# Side-chain swaps in a nanobody against a *Cellulomonas uda* tetracycline repressor-like protein

The target was a tetracycline repressor-like C-terminal domain-containing protein from *Cellulomonas uda*, possibly represented here by a single domain. The site was a helical surface of mixed hydrophobic and charged side chains.

Target sequence: MTRARLDVASVTAWWRVFLTKPGHVDQLDAIGGPRRAHRLADQIRVVAVNAEGPTAATQLRAAGEALLVSAWLRATRRGAPGGAPTPPVGFDVAVTALAGLYLIDEAFRLIAEGSTRDTS

Starting binder, a 126-residue nanobody (VHH): EVQLQASGGGLVQAGGSLRLSCAASGRTSSIFTMAWFRQAPGKEREFVTAIRWYIGIASYTDSVKGRFTISRDNAKNTVYLEMNSLKPEDTAVYYCATETRGFLGFKYSPGDFDYWGQGTQVTVSS

In silico complex, binder last:
Amino acid sequence: MTRARLDVASVTAWWRVFLTKPGHVDQLDAIGGPRRAHRLADQIRVVAVNAEGPTAATQLRAAGEALLVSAWLRATRRGAPGGAPTPPVGFDVAVTALAGLYLIDEAFRLIAEGSTRDTS
Amino acid sequence: EVQLQASGGGLVQAGGSLRLSCAASGRTSSIFTMAWFRQAPGKEREFVTAIRWYIGIASYTDSVKGRFTISRDNAKNTVYLEMNSLKPEDTAVYYCATETRGFLGFKYSPGDFDYWGQGTQVTVSS
């Protein structure tokens, strides 16, 4: 049994459901969540992307996924795989997850820009 | 340049439902956010809902929460707005819009968006 293994796709899907509930969006907005998440994402982006590593998109995706997993673990007290995690009382954990999604969003955009950009 | 075509509007009785579509074409790889705005007669264009193009996170204005649902069809480069429990106050021209600048929060203004579709009329009668 691989109970201890995390599936990043499943963690990402869980956060998408959590962050699309209207009450959760309102609570995040009330604490300045999007601005806080954007600041955190910018800070991580600066340290996560190295010239000697993979593409910037690859590095940003990896950093974003790490934030999602870290936030999920904090939210669920290491709940069983496939179970419904219980969020913590505050939304600071959700801010970390939102930052992770922002980094993944940026990574996808960089990939898409690369395939449609007119480069001489 | 992204071209957007909105459709699916019409006349419906209060309590009814409609599904709007917004098909994107052109440089759709540059899209970060797809949104619906609406403009009632004599009023300013107002935010209704938005969805992040790649990661699928949606946000809604308060007056439509629980009644409206935005979704994306990956294969068709199309977003949908499913409108349920419609009220006369929902009567407006609905516009889809897209932004390509990257980061936005959960609340949006018309100035945040770069490309706009033609509107589609939704009329809700009592």

Residues are numbered sequentially along each chain, without an antibody numbering scheme. All structures and binding outcomes here were predicted by computer, and none was measured. Each design was made from and compared with the parent sequence, meaning the best one up to that point. The starting nanobody could not be placed reliably on the target.

## 1. Positions 55, 56 and 57

Swapping I to V at position 55, G to Q at position 56 and I to G at position 57 gave a lower-ranking design. Its placement remained uncertain, so no contacts could explain the effect of these CDR2 changes.

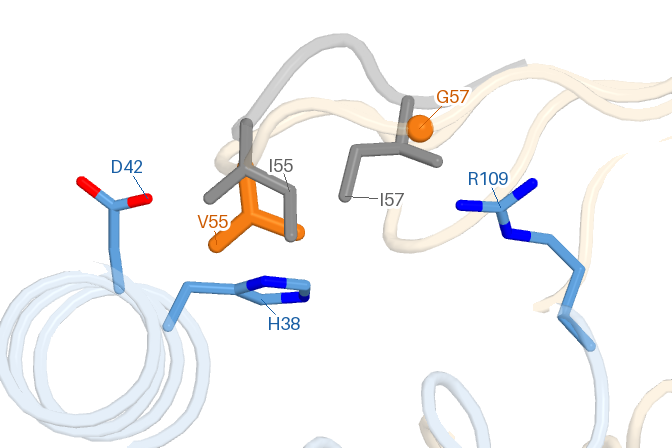
The swaps at positions 55 and 57 are shown with the old binder laid onto the new pose, old side chains in gray, new ones in orange and target H38, D42 and R109 in blue. The close-ups each come from a single predicted structure, whose polar contacts are dashed; the text counts only contacts that most of the models share.

## 2. Positions 54, 55 and 103

With Y to L at position 54, I to M at position 55 and F to W at position 103, the design ranked lower. The new side chains kept CDR2 and CDR3 hydrophobic at these positions, and no dependable binding mode emerged.

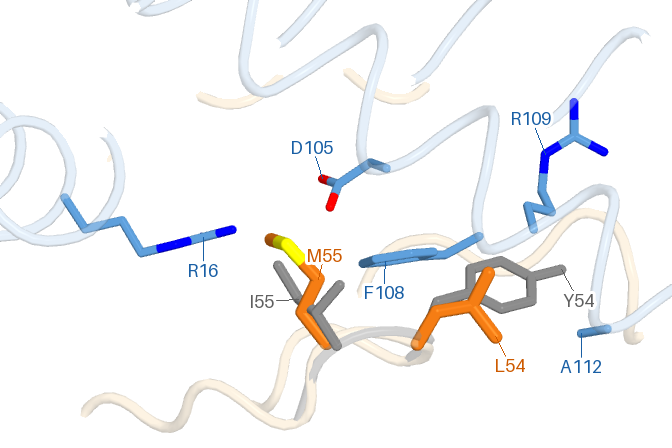
The swaps at positions 54 and 55 appear with target R16, D105, F108, R109 and A112, the old binder overlaid on the new pose.

## 3. Positions 54, 104 and 107

The combination of Y to I at position 54, L to V at position 104 and K to L at position 107 ranked below the parent sequence. An aromatic ring and a positive charge were lost, but there was no trustworthy interface in which to judge either.

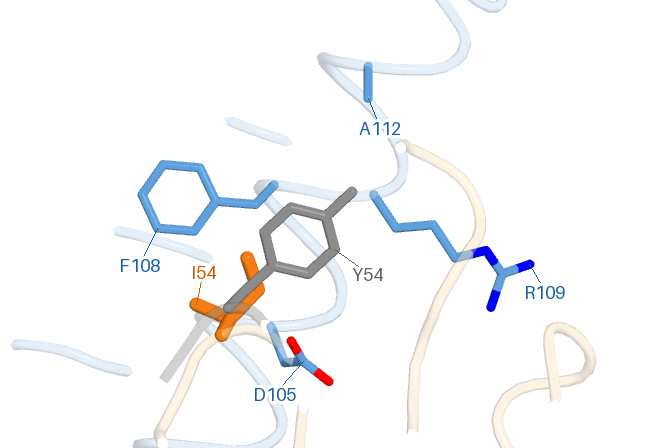
Y to I at position 54 is shown with target D105, F108, R109 and A112.

## 4. Positions 54, 55 and 103

Changing Y to S at position 54, I to W at position 55 and F to A at position 103 lowered the rank. Redistributing aromatic bulk in this way left the complex unresolved and the cause unknown.

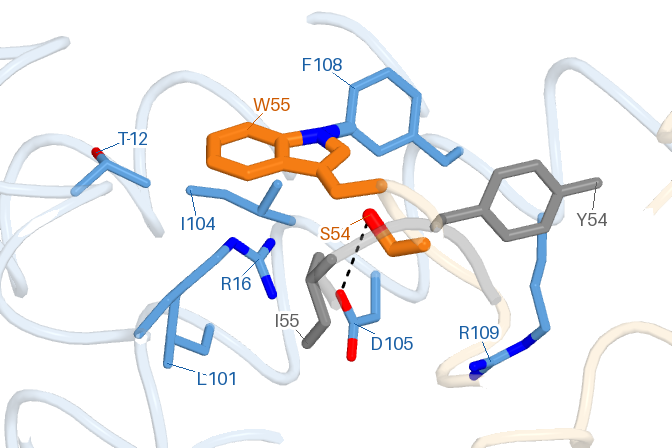
The swaps at positions 54 and 55 appear among target residues including R16, L101, D105 and F108.

## 5. Positions 52, 54 and 57

A design carrying R to F at position 52, Y to R at position 54 and I to L at position 57 ranked lower. Moving the positive charge along CDR2 did not settle the pose, and the starting nanobody remained the parent sequence.

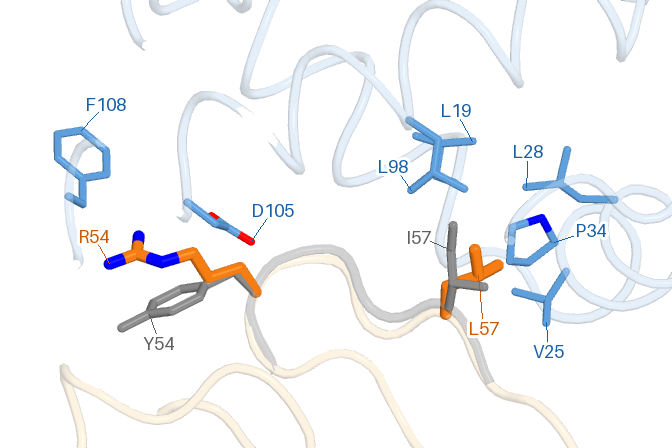
The swaps at positions 54 and 57 are drawn with target residues including L19, V25, D105 and F108, the old binder overlaid on the new pose.

## 6. Positions 103 and 104

Swapping F to H at position 103 and L to P at position 104 gave a higher-ranking design. The nanobody now had a credible pose, with its P104 against target P34 and H38, although its H103 made no consistent contact. Proline restricts the backbone and may have shaped CDR3 to fit this patch, but the swaps were not tested separately. Both were carried forward.

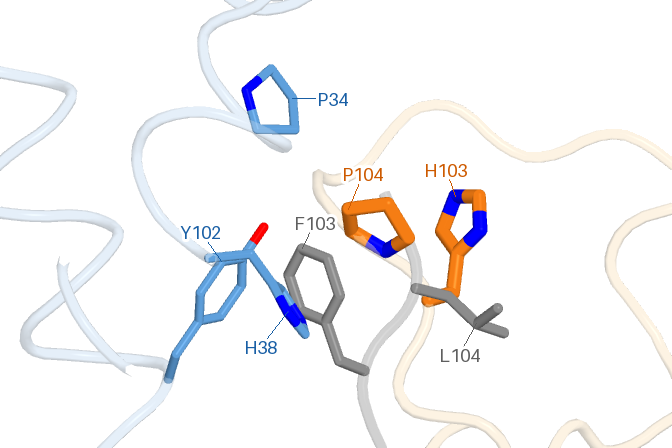
The swaps at positions 103 and 104 are shown with target P34, H38 and Y102.

## 7. Positions 32, 54 and 102

With F to A at position 32, Y to M at position 54 and G to F at position 102, the design ranked far lower. In the parent sequence, binder F32 lay against target D105, and binder Y54 against target F108, R109 and A112. Removing both rings may explain why the pose became uncertain, though added bulk in CDR3 could also have contributed.

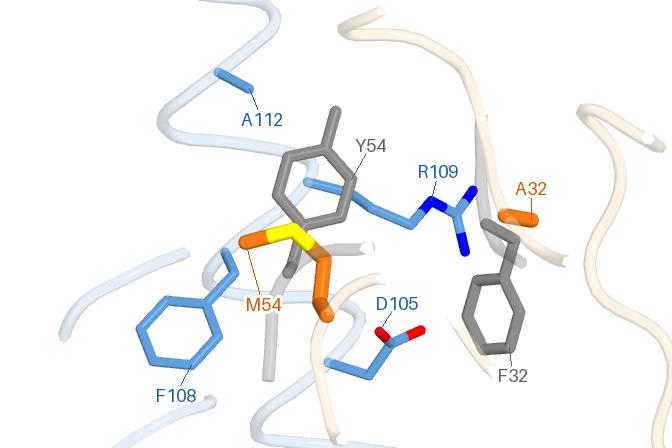
The swaps at positions 32 and 54 appear with target D105, F108, R109 and A112.

## 8. Positions 57, 104 and 105

Changing I to T at position 57, P to V at position 104 and G to R at position 105 lowered the rank sharply. Binder I57 had rested on target R16 and L101, while binder G105 had grazed target P34 and Y102. The design lost its defined placement, perhaps because it gave up both a hydrophobic contact and the proline constraint.

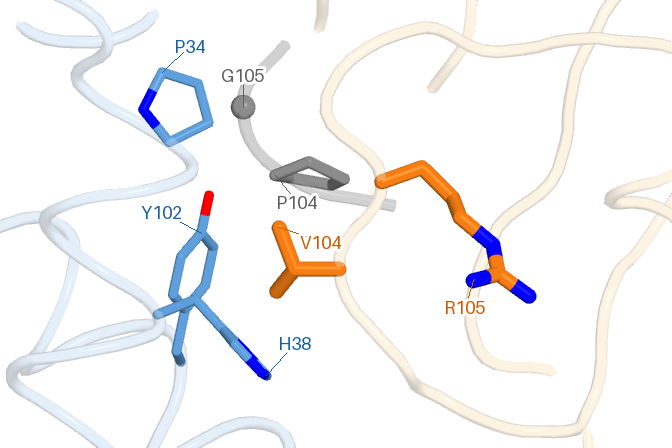
The swaps at positions 104 and 105 are drawn with target P34, H38 and Y102.

## 9. Positions 103, 104 and 110

The design with H to F at position 103, P to L at position 104 and P to E at position 110 ranked lower. Two swaps restored starting residues, and the pose again became unreliable. This was consistent with a role for binder H103 and P104, although binder P110, which had no persistent target contact, might also have supported the loop.

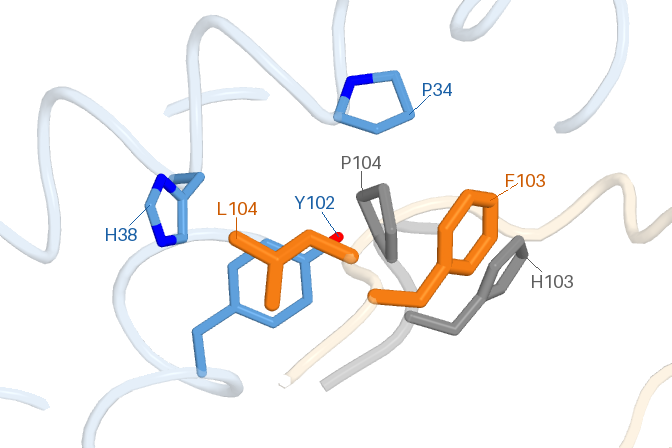
The swaps at positions 103 and 104 appear with target P34, H38 and Y102.

## 10. Positions 30, 32 and 102

Together, S to N at position 30, F to L at position 32 and G to P at position 102 ranked far below the parent sequence. Binder S30 had only brushed target R109, whereas binder F32 had leaned on target D105. No clear pose survived, possibly because the ring was lost or because position 102 needed the flexibility of glycine.

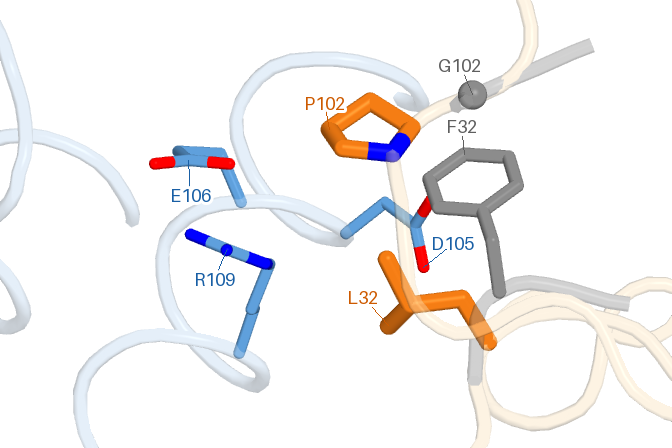
The swaps at positions 32 and 102 are shown with target D105, E106 and R109.

## 11. Positions 29, 54 and 104

Swapping S to F at position 29, Y to R at position 54 and P to F at position 104 left the rank essentially unchanged. Binder R54 formed a salt bridge with target D105 but lost the tyrosine's contacts with target F108 and A112. Binder F29 reached target T116 in addition to A112 and E113. In CDR3, F104 met target R35, H38 and Y102, and F106 gained target V25 and L28. The new contacts brought no net predicted benefit, and the swaps were not kept.

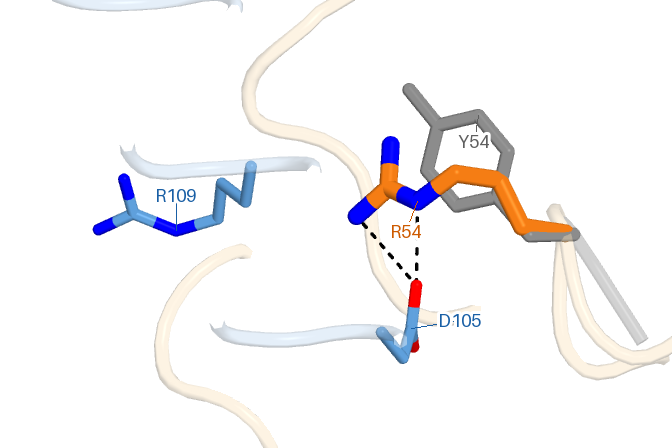
Y to R at position 54 appears with target D105 and R109, the old binder overlaid on the new pose.

## 12. Positions 30, 54 and 105

With S to R at position 30, Y to R at position 54 and G to R at position 105, the design ranked far higher. Binder R54 paired with the carboxylate of target D105 and this time stayed against target F108, a dual role suited to arginine's charged tip and long stem. Binder R30 only skimmed target R109 and E113, and binder R105 came near target R35, a potentially repulsive pairing.

The pose also shifted. Binder R52 and I55 gained target Y102, with I55 leaving target F108. Binder I57 moved from target R16 to L19, and binder K107 lost its salt bridge to target D26. Because R54 had also appeared in designs that did not improve, the gain could not be assigned to it alone. All three arginines entered the parent sequence.

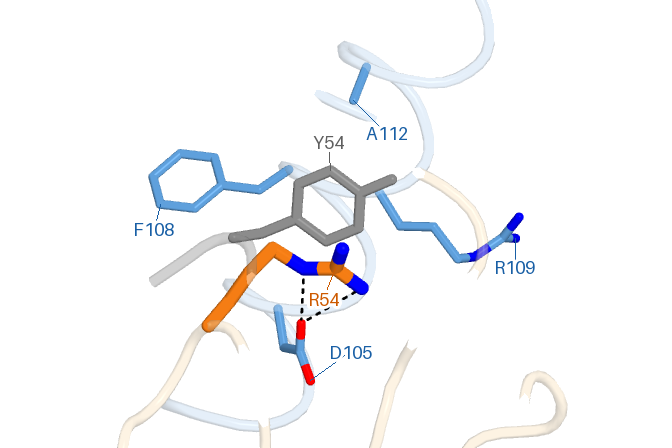
Y to R at position 54 is shown with target D105, F108, R109 and A112.

## 13. Positions 52, 59 and 101

Changing R to D at position 52, S to G at position 59 and R to T at position 101 gave a much lower rank. Binder R52 had contacted target Y102 and formed a salt bridge with target D105. Binder S59 had lightly touched target V25, and binder R101 had no stable contact. The pose became uncertain, with charge reversal near an acidic residue one possible cause among several.

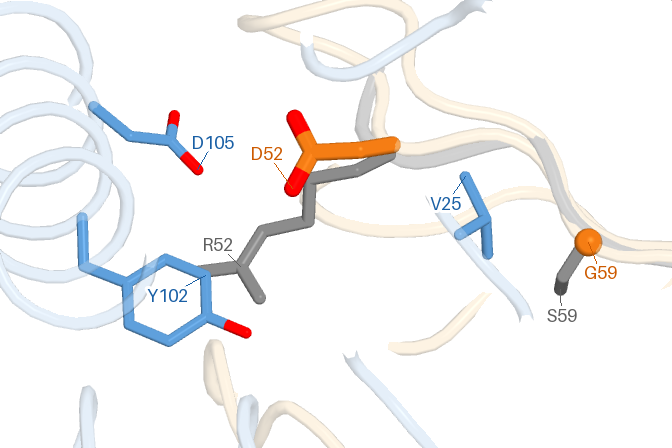
The swaps at positions 52 and 59 appear with target V25, Y102 and D105, the variant laid onto the earlier pose.

## 14. Positions 52, 59 and 113

The design combining R to D at position 52, S to G at position 59 and F to M at position 113 ranked far lower. Binder D52 lacked the salt bridge and only grazed target Y102, binder G59 still brushed target V25, and binder M113 made no lasting contact. Elsewhere, binder S29 lost target A112, binder F32 lost target D105 and R109, and binder R54 approached the like charge of target R109.

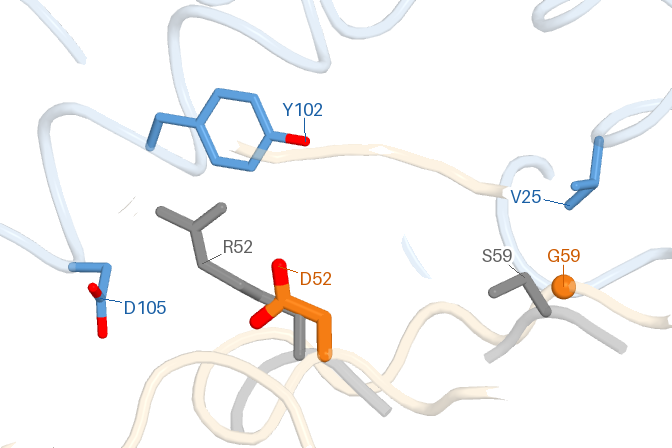
The swaps at positions 52 and 59 are drawn with target V25, Y102 and D105.

## 15. Positions 52 and 59

On their own, R to D at position 52 and S to G at position 59 ranked far below the parent sequence. The pair was thus enough for a large drop, here without a reliable pose. The lost salt bridge to target D105 and a looser CDR2 backbone remained possible causes that could not be separated.

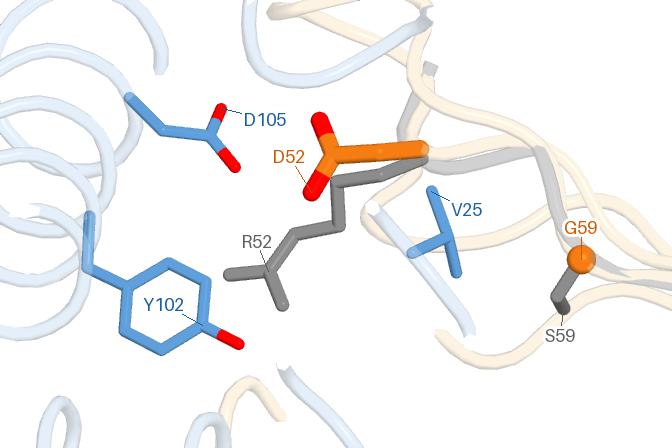
The swaps at positions 52 and 59 are overlaid on the earlier pose with target V25, Y102 and D105.

## 16. Positions 54, 104 and 106

Swapping R to T at position 54, P to L at position 104 and F to W at position 106 lowered the rank greatly. Binder R54 had engaged target D105 and F108, and binder P104 had met target H38. Binder F106 had nestled among target V25, L28, D29, P34 and L98, where tryptophan may have been too large. With all three contact points changed, the loss of a defined pose could not be traced to one.

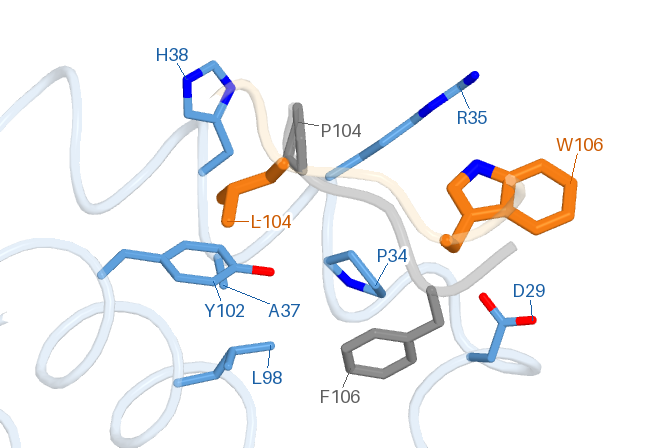
The swaps at positions 104 and 106 are overlaid on the earlier pose with target residues including D29, P34, H38 and L98.

## 17. Positions 52, 99 and 113

With R to D at position 52, E to A at position 99 and F to M at position 113, the design ranked higher. None of the new side chains contacted the target consistently. Binder F32 moved from target D105 and R109 to H38 and Y102, plausibly better partners for an aromatic ring. However, the salt bridge from position 52 disappeared, binder S29 lost target A112, and binder R54 neared target R109, so the contacts explained the gain only in part.

This design differed from design 14 only in keeping binder S59 and carrying A99. The earlier drops with D52 therefore appeared to depend on glycine at position 59, glutamate at position 99, or both. All three swaps were carried forward.

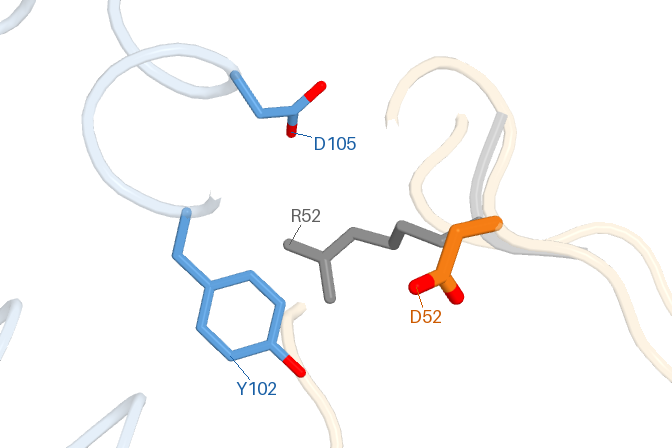
R to D at position 52 is shown with target Y102 and D105.

## 18. Positions 58, 103 and 105

Changing A to M at position 58, H to T at position 103 and R to K at position 105 gave a lower rank. Binder H103 had made a backbone hydrogen bond to target H38, whereas T103 simply rested against it. Binder M58 and K105 made only glancing contacts. Binder P104 gained target H38 and Y102 as binder F32 lost them, and P104 also lost its backbone hydrogen bond with target R35. The new packing may not have compensated for the missing hydrogen bonds and aromatic contacts.

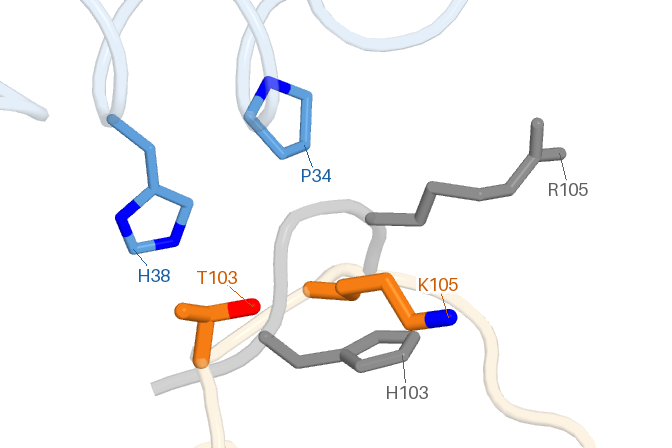
The swaps at positions 103 and 105 appear with target P34 and H38, the old binder overlaid on the new pose.

## The final design and what the predictions favored

Design 17 was the best overall, ranking far higher than the starting nanobody and having a confidently predicted interface. It differed from the start by carrying R30, D52, R54, A99, H103, P104, R105 and M113.

Final sequence: EVQLQASGGGLVQAGGSLRLSCAASGRTSRIFTMAWFRQAPGKEREFVTAIDWRIGIASYTDSVKGRFTISRDNAKNTVYLEMNSLKPEDTAVYYCATATRGHPRFKYSPGDMDYWGQGTQVTVSS

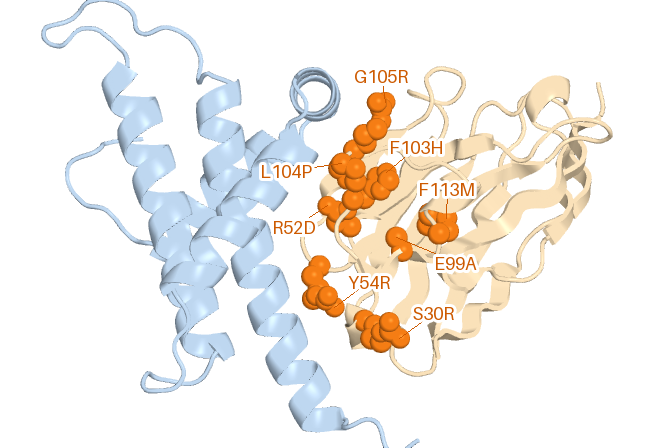
The whole final complex is shown with the target in pale blue, the binder in pale orange and side chains that differ from the start as orange spheres.

In CDR2, the predictions favored a positive charge next to aliphatic side chains. Binder R54 formed a salt bridge with target D105 and lay against target F108, despite the nearby target R109. Binder I55 covered target L101, Y102 and D105 and made a backbone hydrogen bond to target R16, while binder I57 met target L19 and V25. Outside this loop, the ring of binder F32 engaged target H38 and Y102, and the binder's framework residue K65 paired with target D26.

In CDR3, the predictions favored a loop that offered backbone hydrogen bonds and an aromatic anchor. Binder H103, P104 and F106 made such bonds with target H38, R35 and D29, respectively, and the F106 ring occupied the largely hydrophobic patch around target V25, L28, P34 and L98.

The predictions disfavored combinations that shrank binder F32, replaced its G102, H103 or I57, enlarged its F106, or paired D52 with G59. Because every swap was made alongside others, these preferences applied to combinations, and the same residue could fare differently in another setting.